# Designing a nanobody against a hemerythrin-like protein

The target was a hemerythrin-like domain-containing protein from an unclassified Rhizobium.

Target sequence: MQAVRLIHAGKMALCAELEDIADRLPGNVDELACLSLAERLLPGLRHAHAYEENVLFPLYDQIASYDRASLSTDRLRTEHVADAFFADDITAMLFELGHAGRLRDPETFGFMLRGFFEGLRRHVAFEVEHVAAVIADRTVRSLT

Starting nanobody, numbered sequentially along the chain: EVQLVESGGGLVQAGGSLRLSCVASGISIKNTLMAWYRQPPGNERDWVATILVDLIVYADSVKGRFTVSRDNAKNTLYLQMNSLEPEDTATYYCWDDEEDIWGQGTLVTVSS

Backbone model:
Amino acid sequence: MQAVRLIHAGKMALCAELEDIADRLPGNVDELACLSLAERLLPGLRHAHAYEENVLFPLYDQIASYDRASLSTDRLRTEHVADAFFADDITAMLFELGHAGRLRDPETFGFMLRGFFEGLRRHVAFEVEHVAAVIADRTVRSLT
Amino acid sequence: EVQLVESGGGLVQAGGSLRLSCVASGISIKNTLMAWYRQPPGNERDWVATILVDLIVYADSVKGRFTVSRDNAKNTLYLQMNSLEPEDTATYYCWDDEEDIWGQGTLVTVSS
Repeated sequence: MQAVRLIHAGKMALCAELEDIADRLPGNVDELACLSLAERLLPGLRHAHAYEENVLFPLYDQIASYDRASLSTDRLRTEHVADAFFADDITAMLFELGHAGRLRDPETFGFMLRGFFEGLRRHVAFEVEHVAAVIADRTVRSLT
Repeated sequence: EVQLVESGGGLVQAGGSLRLSCVASGISIKNTLMAWYRQPPGNERDWVATILVDLIVYADSVKGRFTVSRDNAKNTLYLQMNSLEPEDTATYYCWDDEEDIWGQGTLVTVSS
């Protein structure tokens, strides 16, 4: 499952970039990093969400129906919607920060950033452990 | 070198059928995750269907009309398209997850 590994690595890289921005607030702003990330955050998430919702989640849901598992991908789809809205708000503030070099309330933005990237890290960890791993295990069992 | 080559596209009237083929070389498709995508003119690629071993899942827009199958002896993936609609007009691509490669595509045109 190469594409899902690349998508998850991409999300983790975005989290690291967001964390670096948050760690530099309020006074050590890297304006170019803010603008670069503002351009990439939501498109990167949308690309990842499309693959996960079209390919990964339907495969998992089919396996889970056979195993009568209680977990469905409905919660993960809901988290994708919330993350996209949150990323849109963060994008707007990254543009403001990158253009102006400062924000009116950098402490609140720091909390927003940390809430977002910690939530995204937990979301990726869950997908790796409970969705991608289940699909990969089915593939291994079928080869033997 | 890994390659995917699609074929079987063409012009068909609405309600008609086509079968697309994707011949793989340099990889075995038996146990890999593969997918069919399509790109309508002037639009982004849309997911159509995925196969992983015995698991097959379809986009809602094609369920009941399209069927994916595999011939392991020929290392070939198929897309049987029935009850074609003008909205199915697109270049169809097969994709392999392991190598993250695409074929060149085959054009399907559905006329009314």

All structures and outcomes described here are computed predictions, and none has been checked by experiment.

## CDR2 and the target surface around L59

The first trial, L55M in the binder's CDR2, was predicted to be tolerated, ranking about level with the starting design. The leucine had rested against target L59, I63 and R138, while methionine kept I63 and R138 but lost L59. Both side chains are nonpolar and similar in volume, which may explain why the exchange mattered so little. The swap was not kept.

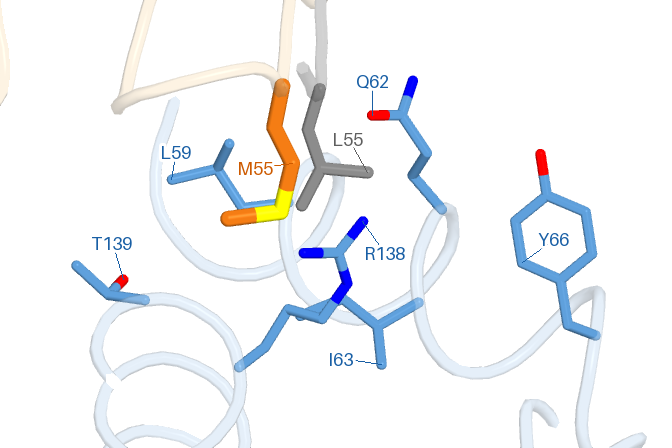
L55M near target L59, I63 and R138, with the old side chain in gray, the new one in orange and target residues in blue. Throughout, dashed lines are the polar contacts of just the one model drawn; the text counts only contacts that most of the models share.

With T50K, also in CDR2, the design ranked far worse than the start. The threonine had lain against target L59, but the lysine variant could not be placed reliably on the target. A long, charged side chain probably fitted badly beside a hydrophobic helix face, where its amino group would have to give up water. The binder retained T50.

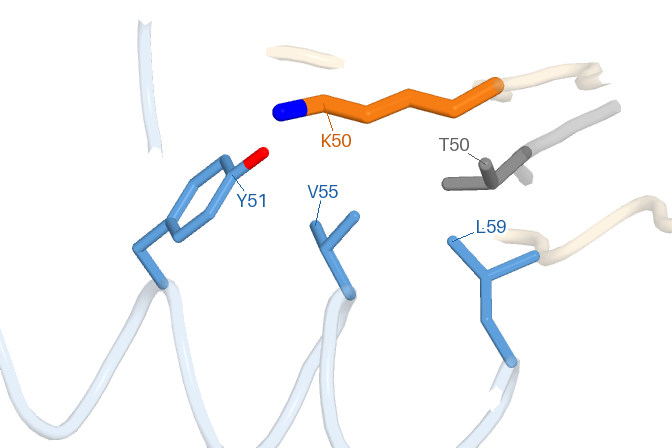
T50K with target Y51, V55 and L59.

The swap L55I left the ranking essentially unchanged. Isoleucine held on to target L59 and I63 and touched Q62 in place of R138, while the neighboring binder residue D54 lost its salt bridge to target R138. Together with the methionine result, this suggested that position 55 could accept hydrophobic side chains of different shapes. The starting sequence remained the best design so far.

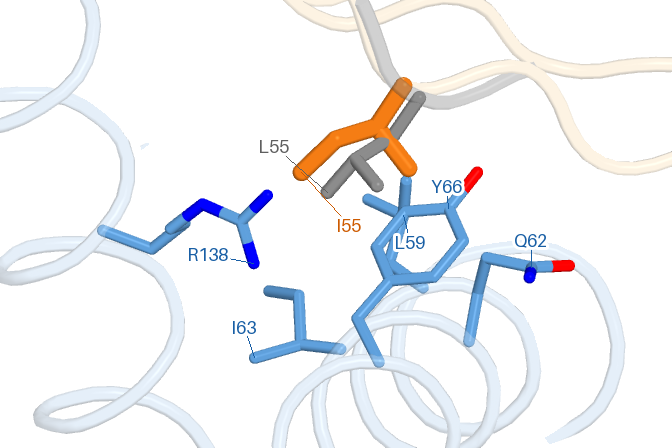
L55I among target L59, Q62, I63 and R138.

The next trial, L52R in CDR2, was expected to give a much stronger binder. Leucine had contacted target L59, whereas arginine reached target I135 and A136 and formed hydrogen bonds to the backbone of A136 and R138. The target passed from helix into loop here, and backbone carbonyls left free at the end of a helix are good partners for arginine's positively charged tip.

CDR1 contacts changed as well. Binder K30 met target V140, and binder N31 left target L143 to touch T139 and hydrogen-bond to the V140 backbone, although binder L33 lost target V55. The new backbone hydrogen bonds were a plausible source of the gain, and L52R was carried forward.

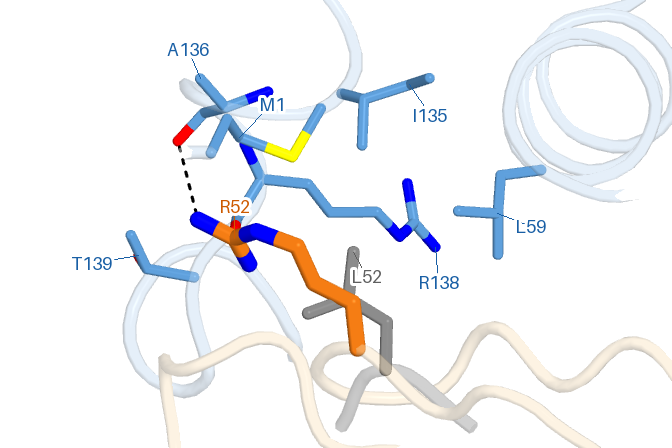
L52R with target L59, I135, A136 and R138.

## CDR1 and the target's C-terminal end

Made on the L52R design, the CDR1 swap N31Y was predicted to be severely damaging. Asparagine had sat against target T139 and made a hydrogen bond to the backbone of V140. No dependable arrangement of the complex emerged for tyrosine, so its contacts were unknown. Its large ring seemed unlikely to put a polar group where the short amide had been, and the swap was discarded.

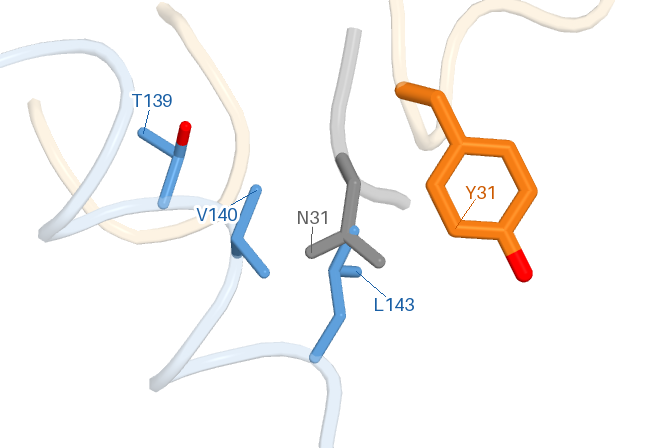
N31Y beside target T139, V140 and L143.

N31L ranked far worse than the best design so far. Leucine touched target L143, giving up the T139 contact and the hydrogen bond to V140. Binder K30 also lost target V140, and binder R52 gained target T139 but lost both its packing and its hydrogen bond with A136. Since leucine is close to asparagine in size, the two swaps at position 31 pointed to a need for the amide rather than a problem of bulk alone. N31 stayed.

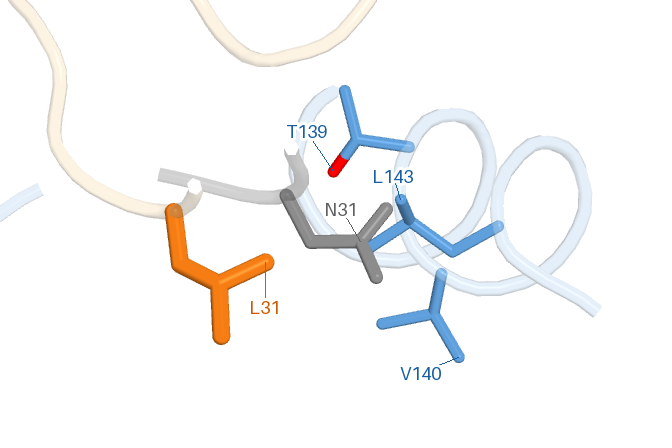
N31L beside target T139, V140 and L143.

## CDR3 and the target's N-terminus

In CDR3, D97L was expected to make a much weaker binder. The aspartate had nestled against target M1 and Q2 and hydrogen-bonded to the backbone of M1, Q2 and A3. A carboxylate suits the start of a helix, where backbone NH groups lack partners. Leucine cannot accept such bonds, a likely reason that the variant had no convincing predicted complex. It was set aside.

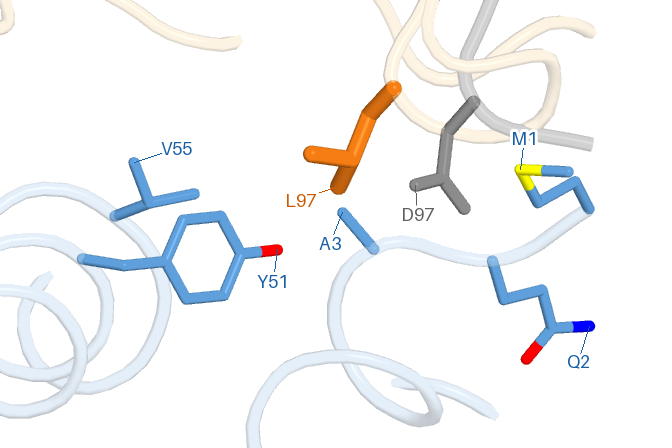
D97L near target M1, Q2 and A3.

## CDR2 beside target P58 and R138

The CDR2 swap V57T ranked better than the L52R design. Threonine has nearly the shape of valine, with a hydroxyl in place of a methyl group, and it lay against the same target residues, P58 and L59. The differences appeared elsewhere: binder L33 gained target V55, binder W95 gained target Y51, binder T50 moved from target V55 to L59, and binder R52 stopped packing against target A136.

The local contacts did not explain the improvement, though a subtly better seating of the whole interface was possible. V57T joined L52R in the best design so far.

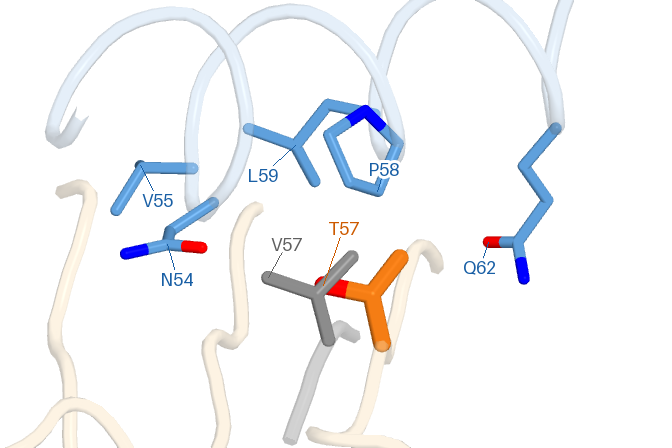
V57T with target V55, P58, L59 and Q62.

D54M, in the same loop, was predicted to be highly damaging. Aspartate had formed a salt bridge with target R138 and touched L143. The methionine variant could not be positioned with any certainty. A nonpolar side chain might suit target L143, but it offers no countercharge to R138, which was the likelier need at this site. The swap was dropped.

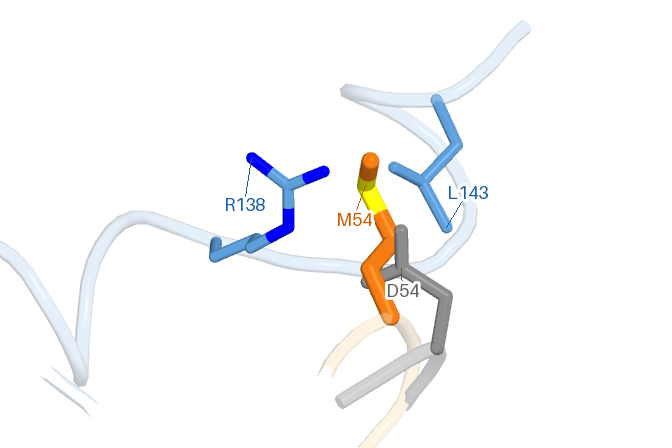
D54M laid onto the earlier design's pose, with target R138 and L143.

With D54Q, the design ranked far worse. Glutamine only grazed target V140, replacing neither the salt bridge to R138 nor the contact with L143, and binder L55 also came away from target R138. Polarity alone thus appeared insufficient, although glutamine changed the length of the side chain as well as its charge. The binder kept D54.

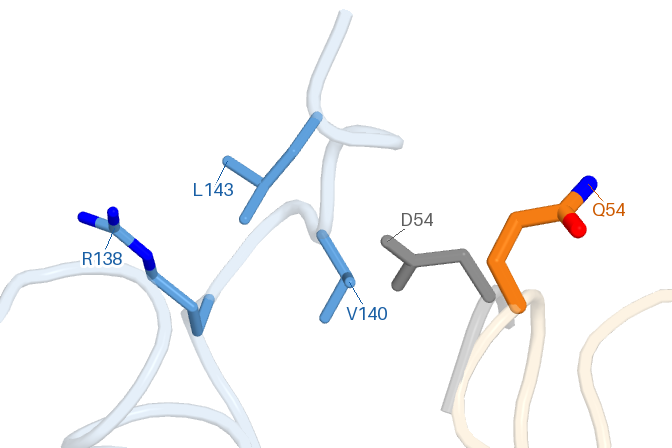
D54Q with target R138, V140 and L143.

## Around target V55 and the N-terminal helix

The CDR1 swap L33I was expected to yield a weaker binder. Leucine had bridged target V55 and L59, while isoleucine kept L59 and touched M1 instead of V55. Contacts also disappeared between binder W47 and target V55, binder V53 and target T139, and binder D97 and target Q2. Isoleucine branches closer to the backbone, and that change of shape may have disturbed the surrounding fit despite the similar hydrophobicity. L33 was retained.

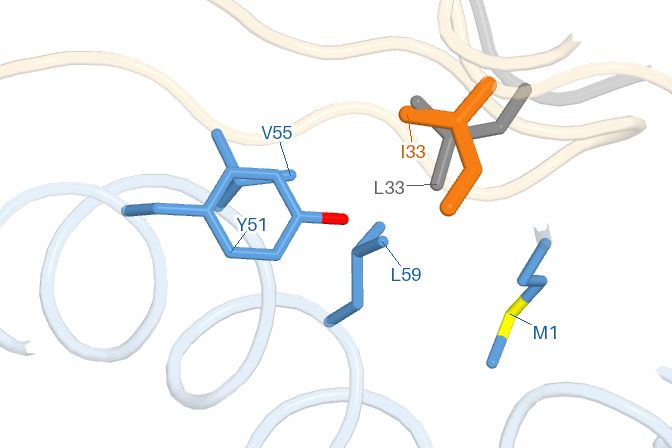
L33I among target M1, Y51, V55 and L59.

D100Q, in CDR3, was predicted to be advantageous. The aspartate had made no lasting contact with the target, but glutamine settled against Q2, A3 and L6 on the target's first helix. Being longer and uncharged, it could presumably reach this partly nonpolar surface and shed water at less cost. The swap was added to L52R and V57T to form the best design so far.

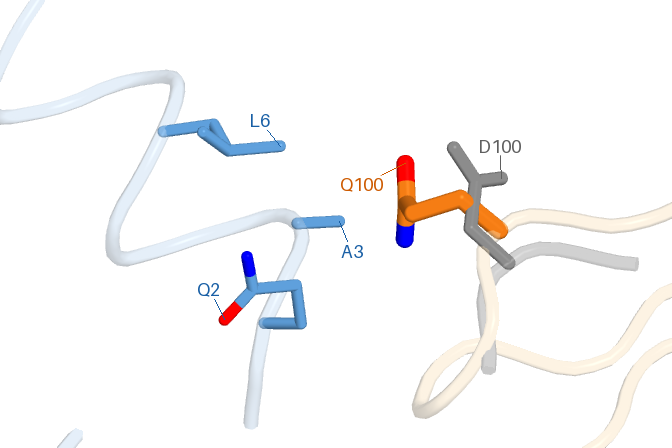
D100Q alongside target Q2, A3 and L6.

On that background, the CDR2 swap T50A ranked worse. Threonine had touched both target V55 and L59, whereas alanine reached only V55. Binder Q100 also lost target A3, although binder N31 gained target T139. Read alongside T50K, the result suggested a snug site that alanine underfilled and that could not accommodate lysine's length or charge. Threonine stayed in place.

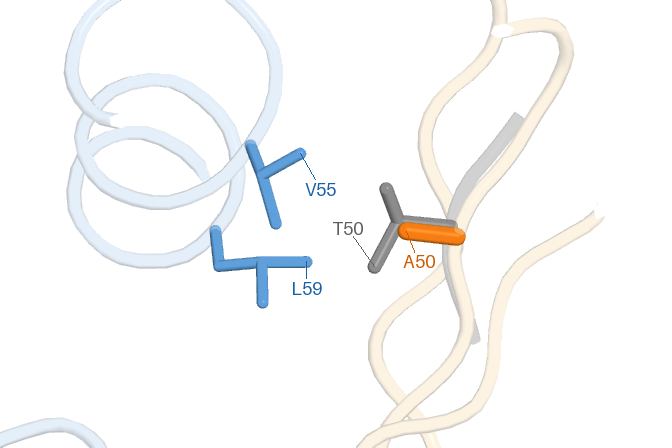
T50A with target V55 and L59.

## The polar contacts at target Q2, A3 and R138

The CDR3 swap D97E was predicted to be damaging. Like aspartate, glutamate contacted target M1 and Q2 and hydrogen-bonded to the backbone of Q2 and A3, and it added packing against A3. However, binder N31 lost its hydrogen bond to target V140, and binder Q100 lost target Q2. The extra methylene may have preserved the local bonds only by shifting other parts of the binder. The swap was not adopted.

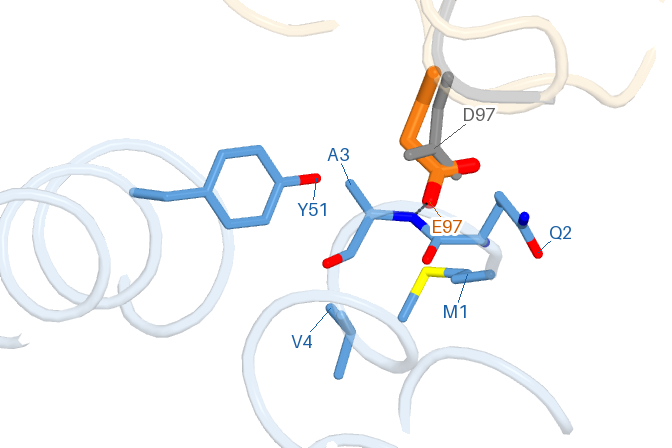
D97E near target M1, Q2, A3 and V4.

D54N in CDR2 was expected to produce a much weaker binder. Aspartate had still paired with target R138 and touched L143, but asparagine left the binding arrangement unresolved. Asparagine closely matches aspartate in size and shape, so this was the cleanest test of charge at the position. All three neutral replacements ranked far worse, implying that the negative charge mattered. The salt bridge might not have been the whole explanation, since L55I had lost it without penalty in the starting design. D54 was kept.

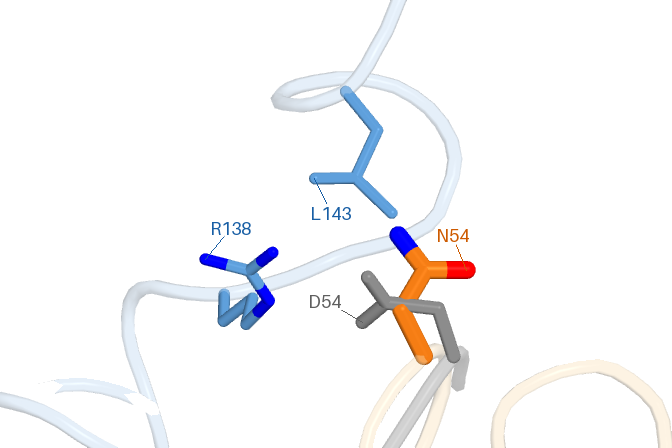
D54N laid onto the earlier design's pose, with target R138 and L143.

The D97R variant ranked far worse than the best design so far and was discarded. Aspartate's contacts with target M1 and Q2, and its hydrogen bonds to the Q2 and A3 backbone, gave way to a complex too uncertain to interpret. Arginine is bulky, positive and a hydrogen-bond donor, all poorly matched to the start of a helix. Across leucine, glutamate and arginine, position 97 appeared to need a carboxylate first and a short side chain second.

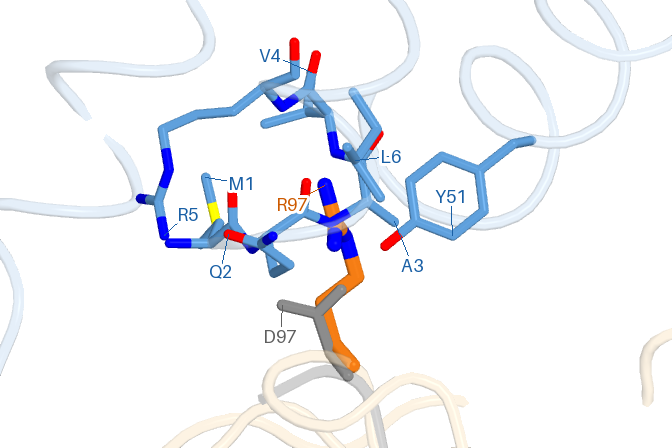
D97R laid onto the earlier design's pose, with target M1, Q2, A3 and R5.

## The whole interface

The best design overall carried L52R, V57T and D100Q. It ranked far better than the start, and its interface was predicted with confidence.

Final sequence: EVQLVESGGGLVQAGGSLRLSCVASGISIKNTLMAWYRQPPGNERDWVATIRVDLITYADSVKGRFTVSRDNAKNTLYLQMNSLEPEDTATYYCWDDEEQIWGQGTLVTVSS

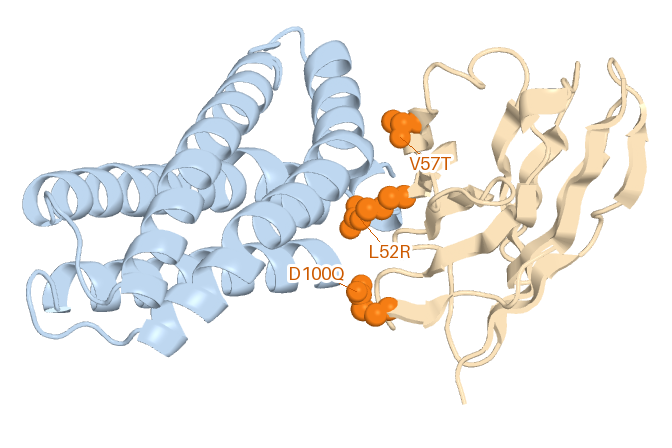
The final complex, with the target in pale blue, the binder in pale orange and the side chains from L52R, V57T and D100Q as orange spheres.

Along the target helix running through N54 to I63, the predictions favored close, uncharged packing. Binder L33 and T50 covered target V55 and L59, framework W47 met target N54 and V55, and the backbone of binder I56 hydrogen-bonded to target Q62. Threonine was preferred to valine at binder position 57, while position 55 accepted leucine, isoleucine or methionine in the starting design.

Near the two ends of the target chain, the predictions favored specific polar partners. Toward the C-terminus, these were arginine at binder position 52 for the backbone of target I135, A136 and R138, aspartate at 54 for the charge of target R138, and asparagine at 31 for the backbone of target V140. At the N-terminus, binder D97 capped the target's first helix, with binder W95 against target A3 and Y51 and a neutral glutamine at position 100 extending the interface to target L6.

The changes to avoid, according to the predictions, were above all removing the negative charge at binder position 54 or 97, replacing the amide at 31 with a hydrophobic or aromatic group, and putting lysine at 50. Even the conservative swaps L33I, T50A and D97E ranked worse, so the predictions favored matching the length and branching of each side chain as well as its chemistry.